User: A phenylalanine sits amid the site on my target, a bacterial DNA-binding ferritin-like protein. How does this 74-residue minibinder meet it?

Target: MMELNKIGIEVDVATEIAEKLNDLSANYHIFYQNVRGFHWNIKGKNFFALHPKFEELYTQSFEDIDKIAERIRALGFIPKHAYSDFIRTSDIKEMKDITDEITCVKDTLQNLSILIFKEKEIMKLTADGHDDGTNNMVNDFIEDHEKQVWMLSAFLNQ

Starting binder: GANAADLTIEEIAEVLRQLKQALDAGDTSRLDAILEEFADDEEFMDQLGAFILFFGTPEDLARYREVQARARAR

Computed backbone of the complex, before any changes:
């Protein structure tokens, strides 16, 4: 017999969705801090464009992190909340002492590709599992991240 | 034209703050004035281009490229 959680999603499906959201959240936390480091430490002739751009990116990521955590709670689970858990879980790795413009932008693009890959996995899982709320939230993340990939790629090609 | 090398860091930051305000407001007259002021400073124009790429519209970027092209043709 299928058991549903308080918001009408099959418990086994909600468990798997929450696990993937915790994985996404861990990657978001490392991405967030990497981009803050880029914002603080960036050097080069495009400082005045990249400094505020990296601020825009981590500010949005901060908001997204809260949405993910609250969705995990809504599904009936506890979001990861320790730095050591984020580091252990994340496929995105910490970027230390990076000050070069091109390196910062290329690393951001690589991090975004990891986020997008994980978001697309969640899109499939939530579509199959009828979790419309998570599906809509993650679809919004994908749309924004794809726009950022386009803009950052255009920067590299100028 | 103006040259950013004659500006302090604080003055450059103010130019970019004013540019951001013009882009956010859709103030094309203000955008044009800023671009024409620095049109002959190729290095600073490149910085303005990156800024407009990130914070402007496609139309803003097109205006930037027109000013840049005219300056390079002179």
């Amino acid at each position: 017999m299928m058991e549903l959680n308080k918001i009408g999603i099959e418990v086994d499906v909600a468990t798997e969705i929450a696990e993937k959201l915790n994985d996404l959240s861990a990657n978001y936390h490392i991405f967030y801090q990497n981009v803050r480091g880029f914002h603080w430490n960036i050097k080069g002739k495009n400082f005045f464009a990249l400094h505020p751009k990296f601020e825009e990116l981590y500010t949005q990521s901060f908001e997204d992190i809260d949405k993910i955590a609250e969705r995990i709670r809504a599904l009936g689970f506890i979001p990861k909340h320790a730095y050591s858990d984020f580091i252990r879980t994340s496929d995105i790795k910490e970027m230390k002492d990076i000050t070069d413009e091109i390196t910062c932008v290329k690393d951001t693009l690589q991090n975004l590709s990891i986020l997008i890959f994980k978001e697309k996995e969640i899109m499939k899982l939530t579509a199959d599992g009828h979790d419309d709320g998570t599906n809509n939230m993650v679809n919004d993340f994908i749309e924004d991240h794809e726009k950022q990939v386009w803009m950052l790629s255009a920067f590299l090609n100028q | 034209g103006a040259n950013a090398a004659d500006l302090t860091i604080e003055e450059i930051a103010e130019v970019l703050r004013q540019l951001k305000q013009a882009l956010d407001a859709g103030d094309t007259s203000r955008l044009d004035a800023i671009l024409e002021e620095f049109a002959d400073d190729e290095e600073f124009m490149d910085q303005l281009g990156a800024f407009i790429l990130f914070f402007g519209t496609p139309e803003d970027l097109a205006r930037y490229r027109e000013v840049q092209a005219r300056a390079r043709a002179r």

Reply: All structures and binding outcomes here are computed, not measured. That residue, target Phe48, meets Ile12 and Leu16 on the binder's first helix. The binder's third helix covers the rest of the site, with its Phe54 nestled among target Ala49, Leu50, Lys53, Met151, Leu152 and Phe155.

User: Does editing the binder with Gln47Trp/Leu53Tyr weaken or strengthen its grip?

Reply: It greatly weakens the predicted grip. Binder Gln47 originally rests against target Lys45, and binder Leu53 against target Ala154 and Phe155. The variant has no reliable placement. The larger rings may crowd these spots, but their effects cannot be separated.

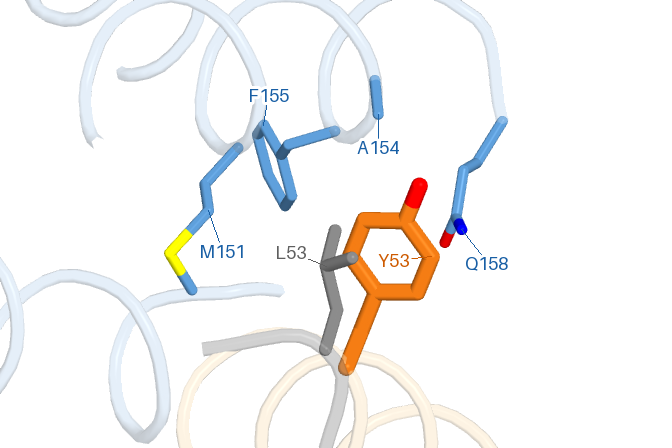
Leu53Tyr near target Met151, Ala154, Phe155 and Gln158, with the old side chain gray, the new one orange and target residues blue. Only one of the repeated predictions is pictured each time, with dashes for its possible hydrogen bonds; the description keeps to bonds found in a majority of the models.

User: How does binding shift, if at all, with Ile12Ala/Leu16Val?

Reply: Predicted binding hardly shifts, so the starting sequence remains the working design. Both smaller side chains still reach target Phe48, suggesting that this contact tolerates trimming.

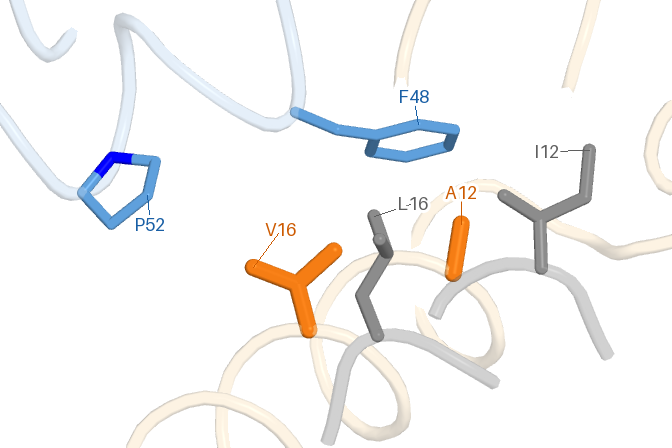
Ile12Ala/Leu16Val near target Phe48 and Pro52.

User: What is the verdict on Ile9Phe/Ile12Ser?

Reply: Neutral; modelled binding is about flat, and neither edit is kept. Binder Ile9 only grazes target Phe48, whereas phenylalanine lies against target Phe47 and Phe48. Binder Ser12 retains contact with target Phe48. The added aromatic contact brings no net gain in this pairing.

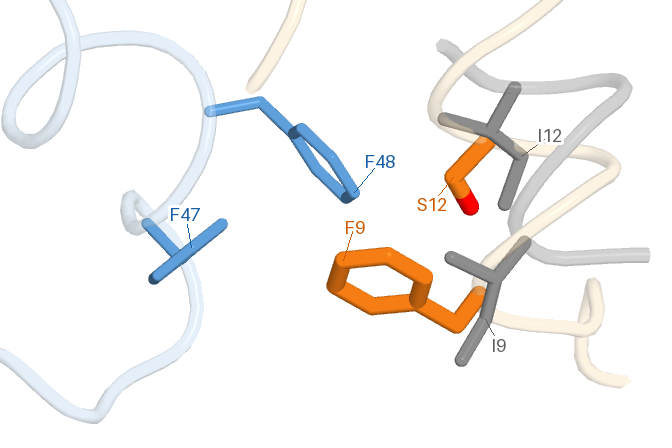
Ile9Phe/Ile12Ser near target Phe47 and Phe48.

User: Classify Gln47Ile/Phe55Asp as affinity-enhancing, affinity-reducing or neutral.

Reply: Affinity-reducing, by prediction. Binder Gln47 meets target Lys45, and binder Phe55 covers target Pro52 and Lys53, but the variant's position is uncertain. Aspartate probably replaces a ring poorly against proline and lysine's hydrocarbon stem, though the isoleucine may contribute too.

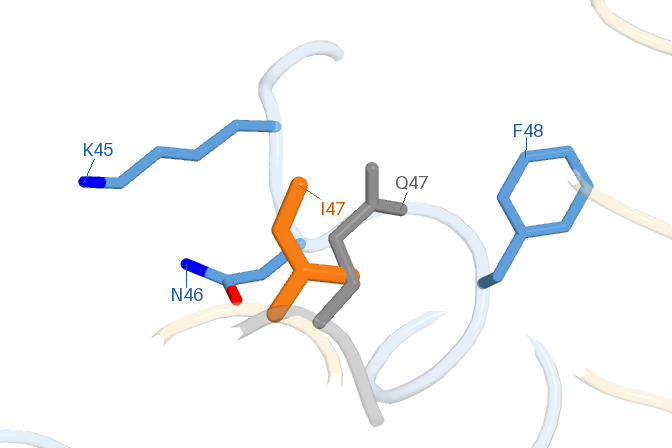
Gln47Ile near target Lys45, Asn46 and Phe48.

User: Does Ala50Leu/Phe54Val loosen or tighten the hold?

Reply: It loosens the computed hold sharply. Binder Ala50 sits against target Phe155, which also lines the pocket around binder Phe54. No dependable arrangement emerges after the edits. Valine may underfill the pocket, while leucine may crowd its rim.

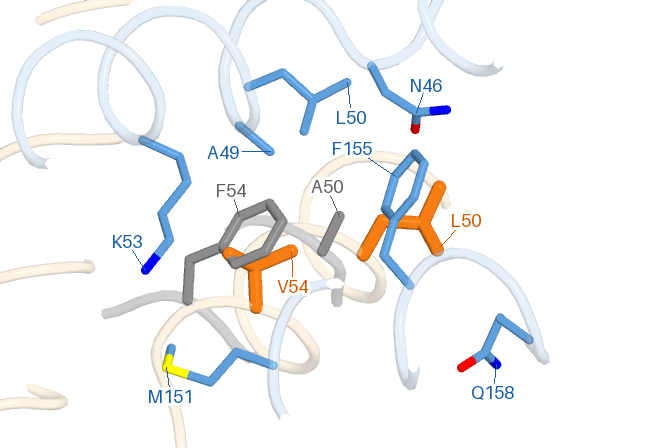
Ala50Leu/Phe54Val near target Ala49, Leu50, Lys53, Met151 and Phe155.

User: Which way, if any, does binding move with Asp46Tyr/Phe54Asn?

Reply: Far downward, in the prediction. Binder Asp46 only brushes target Asn46, whereas binder Phe54 fills a largely nonpolar pocket. The variant cannot be placed with confidence. Putting a small polar amide in that pocket is the likelier cause, although this round does not isolate it.

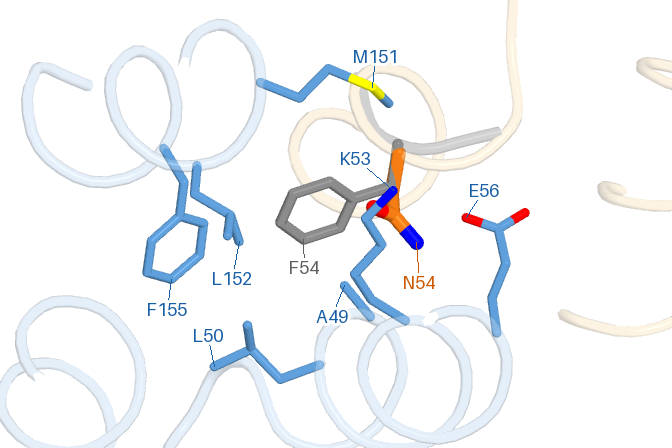
Phe54Asn, overlaid on the working design's pose, near target Ala49, Leu50, Lys53, Met151, Leu152 and Phe155.

User: What verdict does Gln47Met/Phe51Leu get?

Reply: Neutral; expected binding is roughly level, and the working design stays. Methionine preserves the contact with target Lys45. Binder Leu51 touches target Ala49, as the phenylalanine does, and also target Phe48, which now meets binder Ala13 instead of Ile12. A ring seems dispensable at binder position 51.

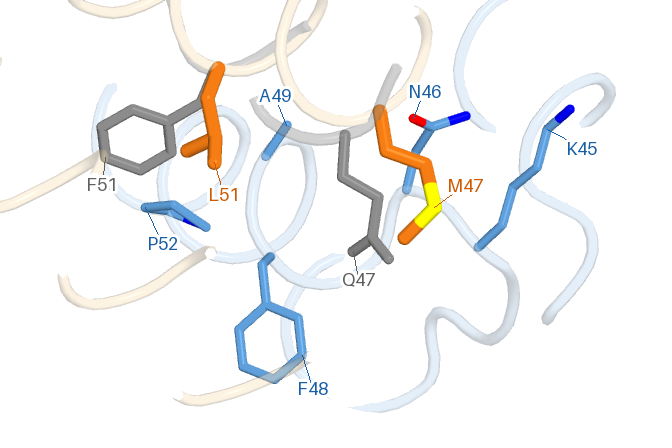
Gln47Met/Phe51Leu near target Lys45, Phe48 and Ala49.

User: How would you classify Ala50Tyr/Phe54Gln?

Reply: Strongly affinity-reducing, as modelled. Binder Ala50 and Phe54 both lean on target Phe155 beforehand, and no trustworthy fit remains afterward. Glutamine probably cannot replace the ring's broad nonpolar surface, and tyrosine may be too large for alanine's spot.

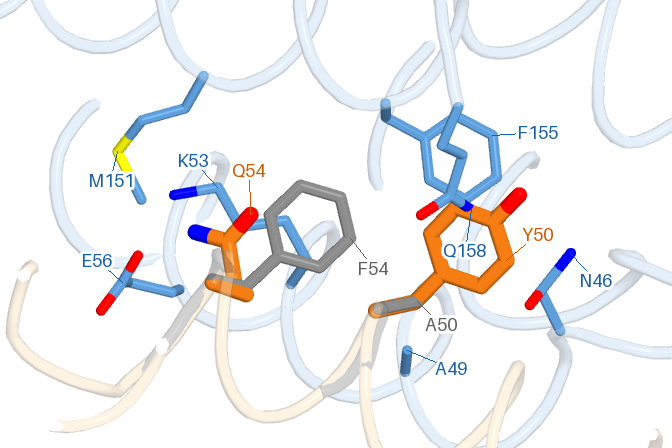
Ala50Tyr/Phe54Gln, overlaid on the working design's pose, near target Ala49, Lys53, Met151 and Phe155.

User: Is the grip weaker or stronger with Leu53Phe/Phe55Leu?

Reply: The predicted grip is much weaker. Binder Leu53 normally meets target Ala154 and Phe155, and binder Phe55 meets target Pro52 and Lys53. Swapping them leaves the placement unresolved. Since composition is unchanged, shape at each position appears to matter beyond hydrophobicity.

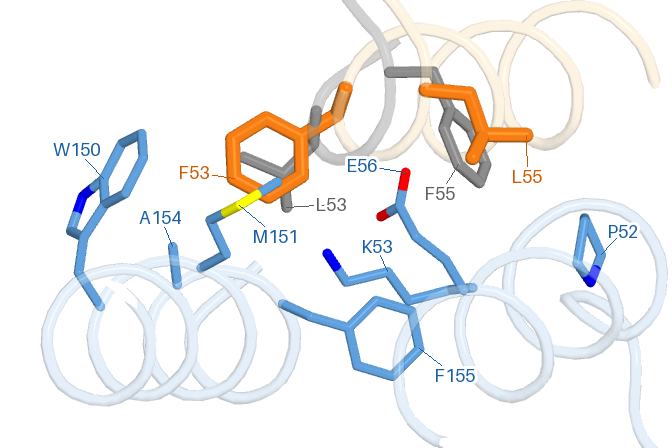
Leu53Phe/Phe55Leu near target Pro52, Lys53, Ala154 and Phe155.

User: Does binding shift with Leu16Glu/Gln47Phe?

Reply: Computed binding shifts steeply downward. The original residues touch target Phe48 and Lys45, respectively; their replacements have no reliable contacts to read. A charge beside the target's aromatic ring could be costly, as could a rigid ring at binder position 47.

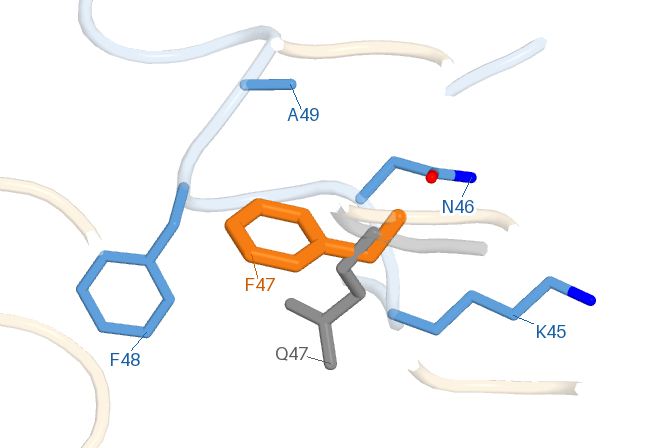
Gln47Phe near target Lys45, Asn46, Phe48 and Ala49.

User: What is your verdict on Asp46Leu/Ala50Glu?

Reply: Very unfavourable; predicted binding drops a long way. Binder Asp46 skims target Asn46 and binder Ala50 abuts target Phe155, but the variant finds no convincing seat. Glutamate may be too long and polar there, consistent with the other enlargements of Ala50, though each has a companion edit.

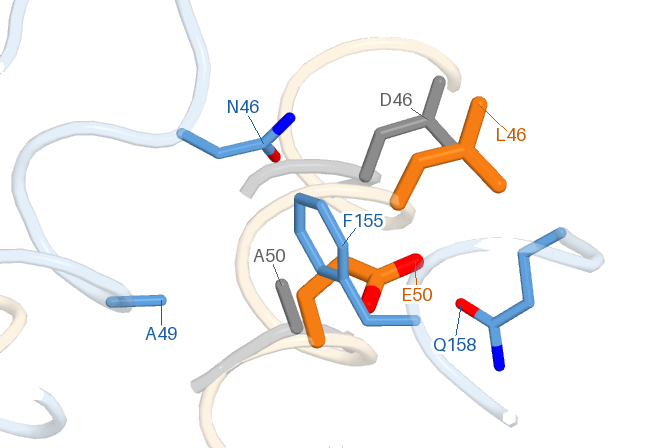
Asp46Leu/Ala50Glu near target Asn46, Ala49, Phe155 and Gln158.

User: Which class does Ser29Ala/Tyr64Gln fall into?

Reply: Affinity-enhancing, by prediction, and this becomes the working design. These positions, on the binder's second and fourth helices, make no lasting target contact before or after. Alanine generally favors helices, but the contacts do not explain the gain.

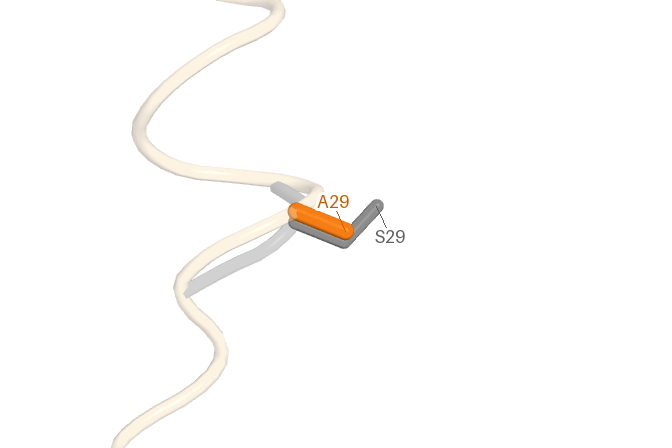
Ser29Ala, with no target residue close enough to draw.

User: On that background, does Ile12Thr/Phe55Leu weaken or strengthen the grip?

Reply: It weakens the modelled grip severely. Binder Ile12 adjoins target Phe48, and binder Phe55 lies over target Pro52 and Lys53; the variant's docking is uncertain. Because binder position 12 accepts alanine and serine in earlier rounds, losing the ring is the more plausible cause.

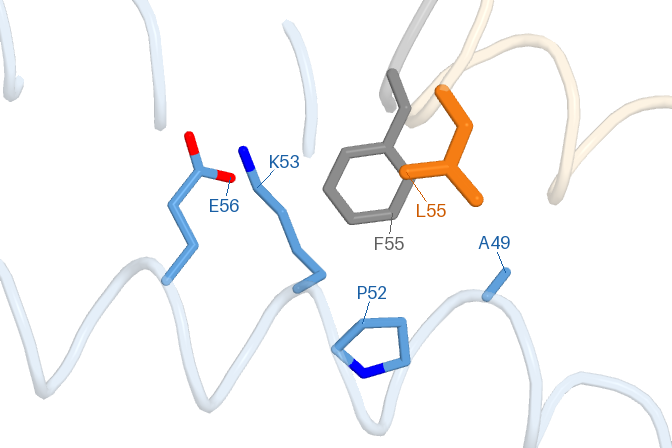
Phe55Leu near target Ala49, Pro52, Lys53 and Glu56.

User: How does binding respond to Ile9Gln/Glu42Asp?

Reply: Expected binding stays about where it is, and the edits are not carried forward. Neither position holds a persistent target contact in the working design or the variant, which may explain the indifference.

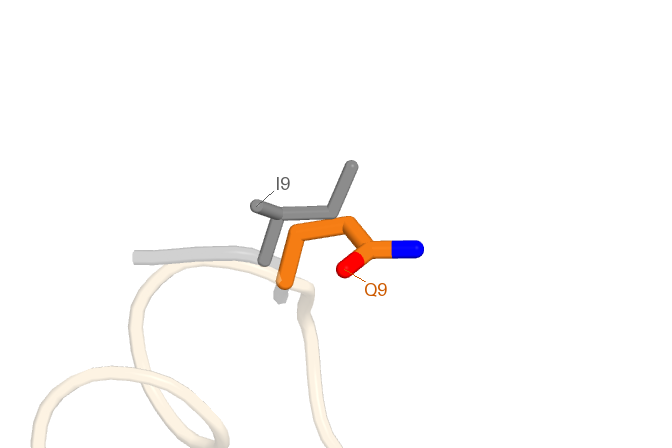
Ile9Gln, with no target residue near enough to show.

User: What verdict would you give Leu16Tyr/Ala71Gly?

Reply: Very favourable; predicted binding rises greatly, and both edits join the working design. Binder Tyr16 keeps leucine's contact with target Phe48, and binder Ala13 now touches that ring too. Binder Gln47 loses a hydrogen bond to the backbone of target Lys45. Position 71, on the binder's fourth helix, has no stable target contact either way. Pairing two aromatic rings is a plausible source of the gain, but tyrosine is not tested alone.

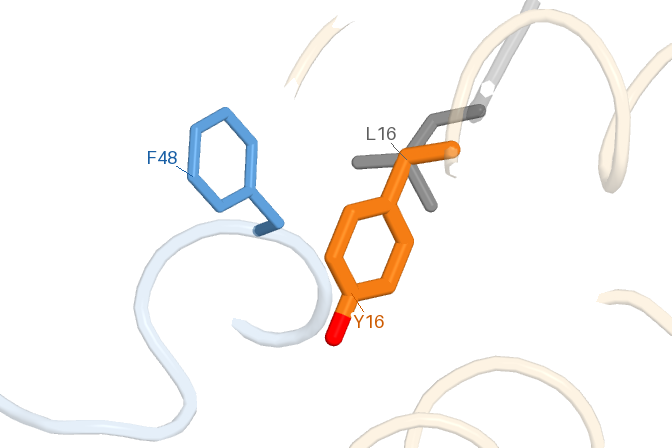
Leu16Tyr beside target Phe48.

User: Classify Glu43Met/Phe55Ala.

Reply: Strongly affinity-reducing, as computed. Binder Glu43's faint contact with target Lys45 disappears with methionine, and binder Ala55 loses the ring's contacts with target Pro52 and Lys53. A methyl group is probably too short to cover that surface.

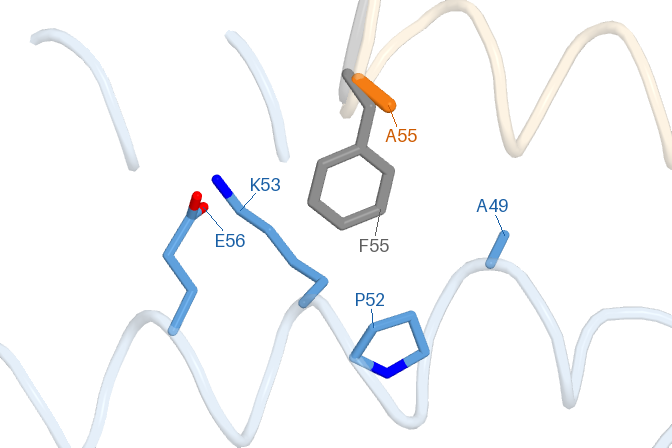
Phe55Ala near target Ala49, Pro52, Lys53 and Glu56.

User: Which design comes out best overall?

Reply: The one carrying Leu16Tyr/Ser29Ala/Tyr64Gln/Ala71Gly, which has a confidently modelled interface and is predicted to bind far better than the start.

Its sequence: GANAADLTIEEIAEVYRQLKQALDAGDTARLDAILEEFADDEEFMDQLGAFILFFGTPEDLARQREVQARGRAR

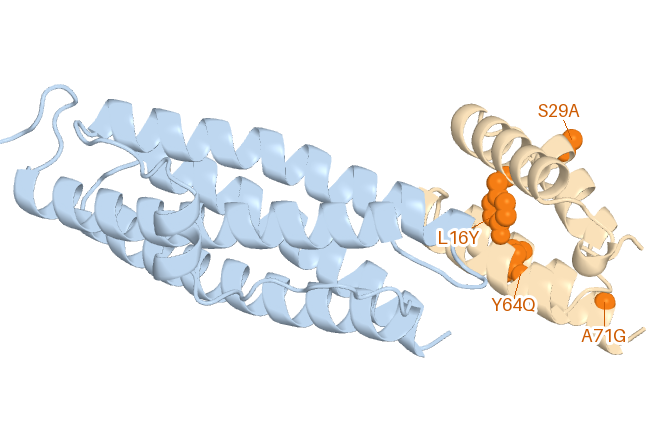
The whole final complex, with the target pale blue, the binder pale orange and side chains that differ from the start as orange spheres.

User: What does this target want from a binder?

Reply: The predictions favor a closely fitted, mostly nonpolar face on the binder's third helix. Binder Phe54 fills the pocket between the target's Ala49 and Phe155 regions, and binder Phe55 covers target Pro52 and Lys53. Beside them, small Ala50 and aliphatic Leu53 rest against target Phe155. On the first helix, the favored arrangement sets binder Tyr16, Ile12 and Ala13 around target Phe48.

There appears to be some latitude in the binder: position 12 accepts small residues, position 51 leucine, and position 47 flexible glutamine or methionine against target Lys45. The predictions argue against replacing binder Phe54 or Phe55, enlarging Ala50, putting rings at 47 or 53, or placing a negative charge at 16. Because every round pairs two edits, these single-position preferences remain inferences.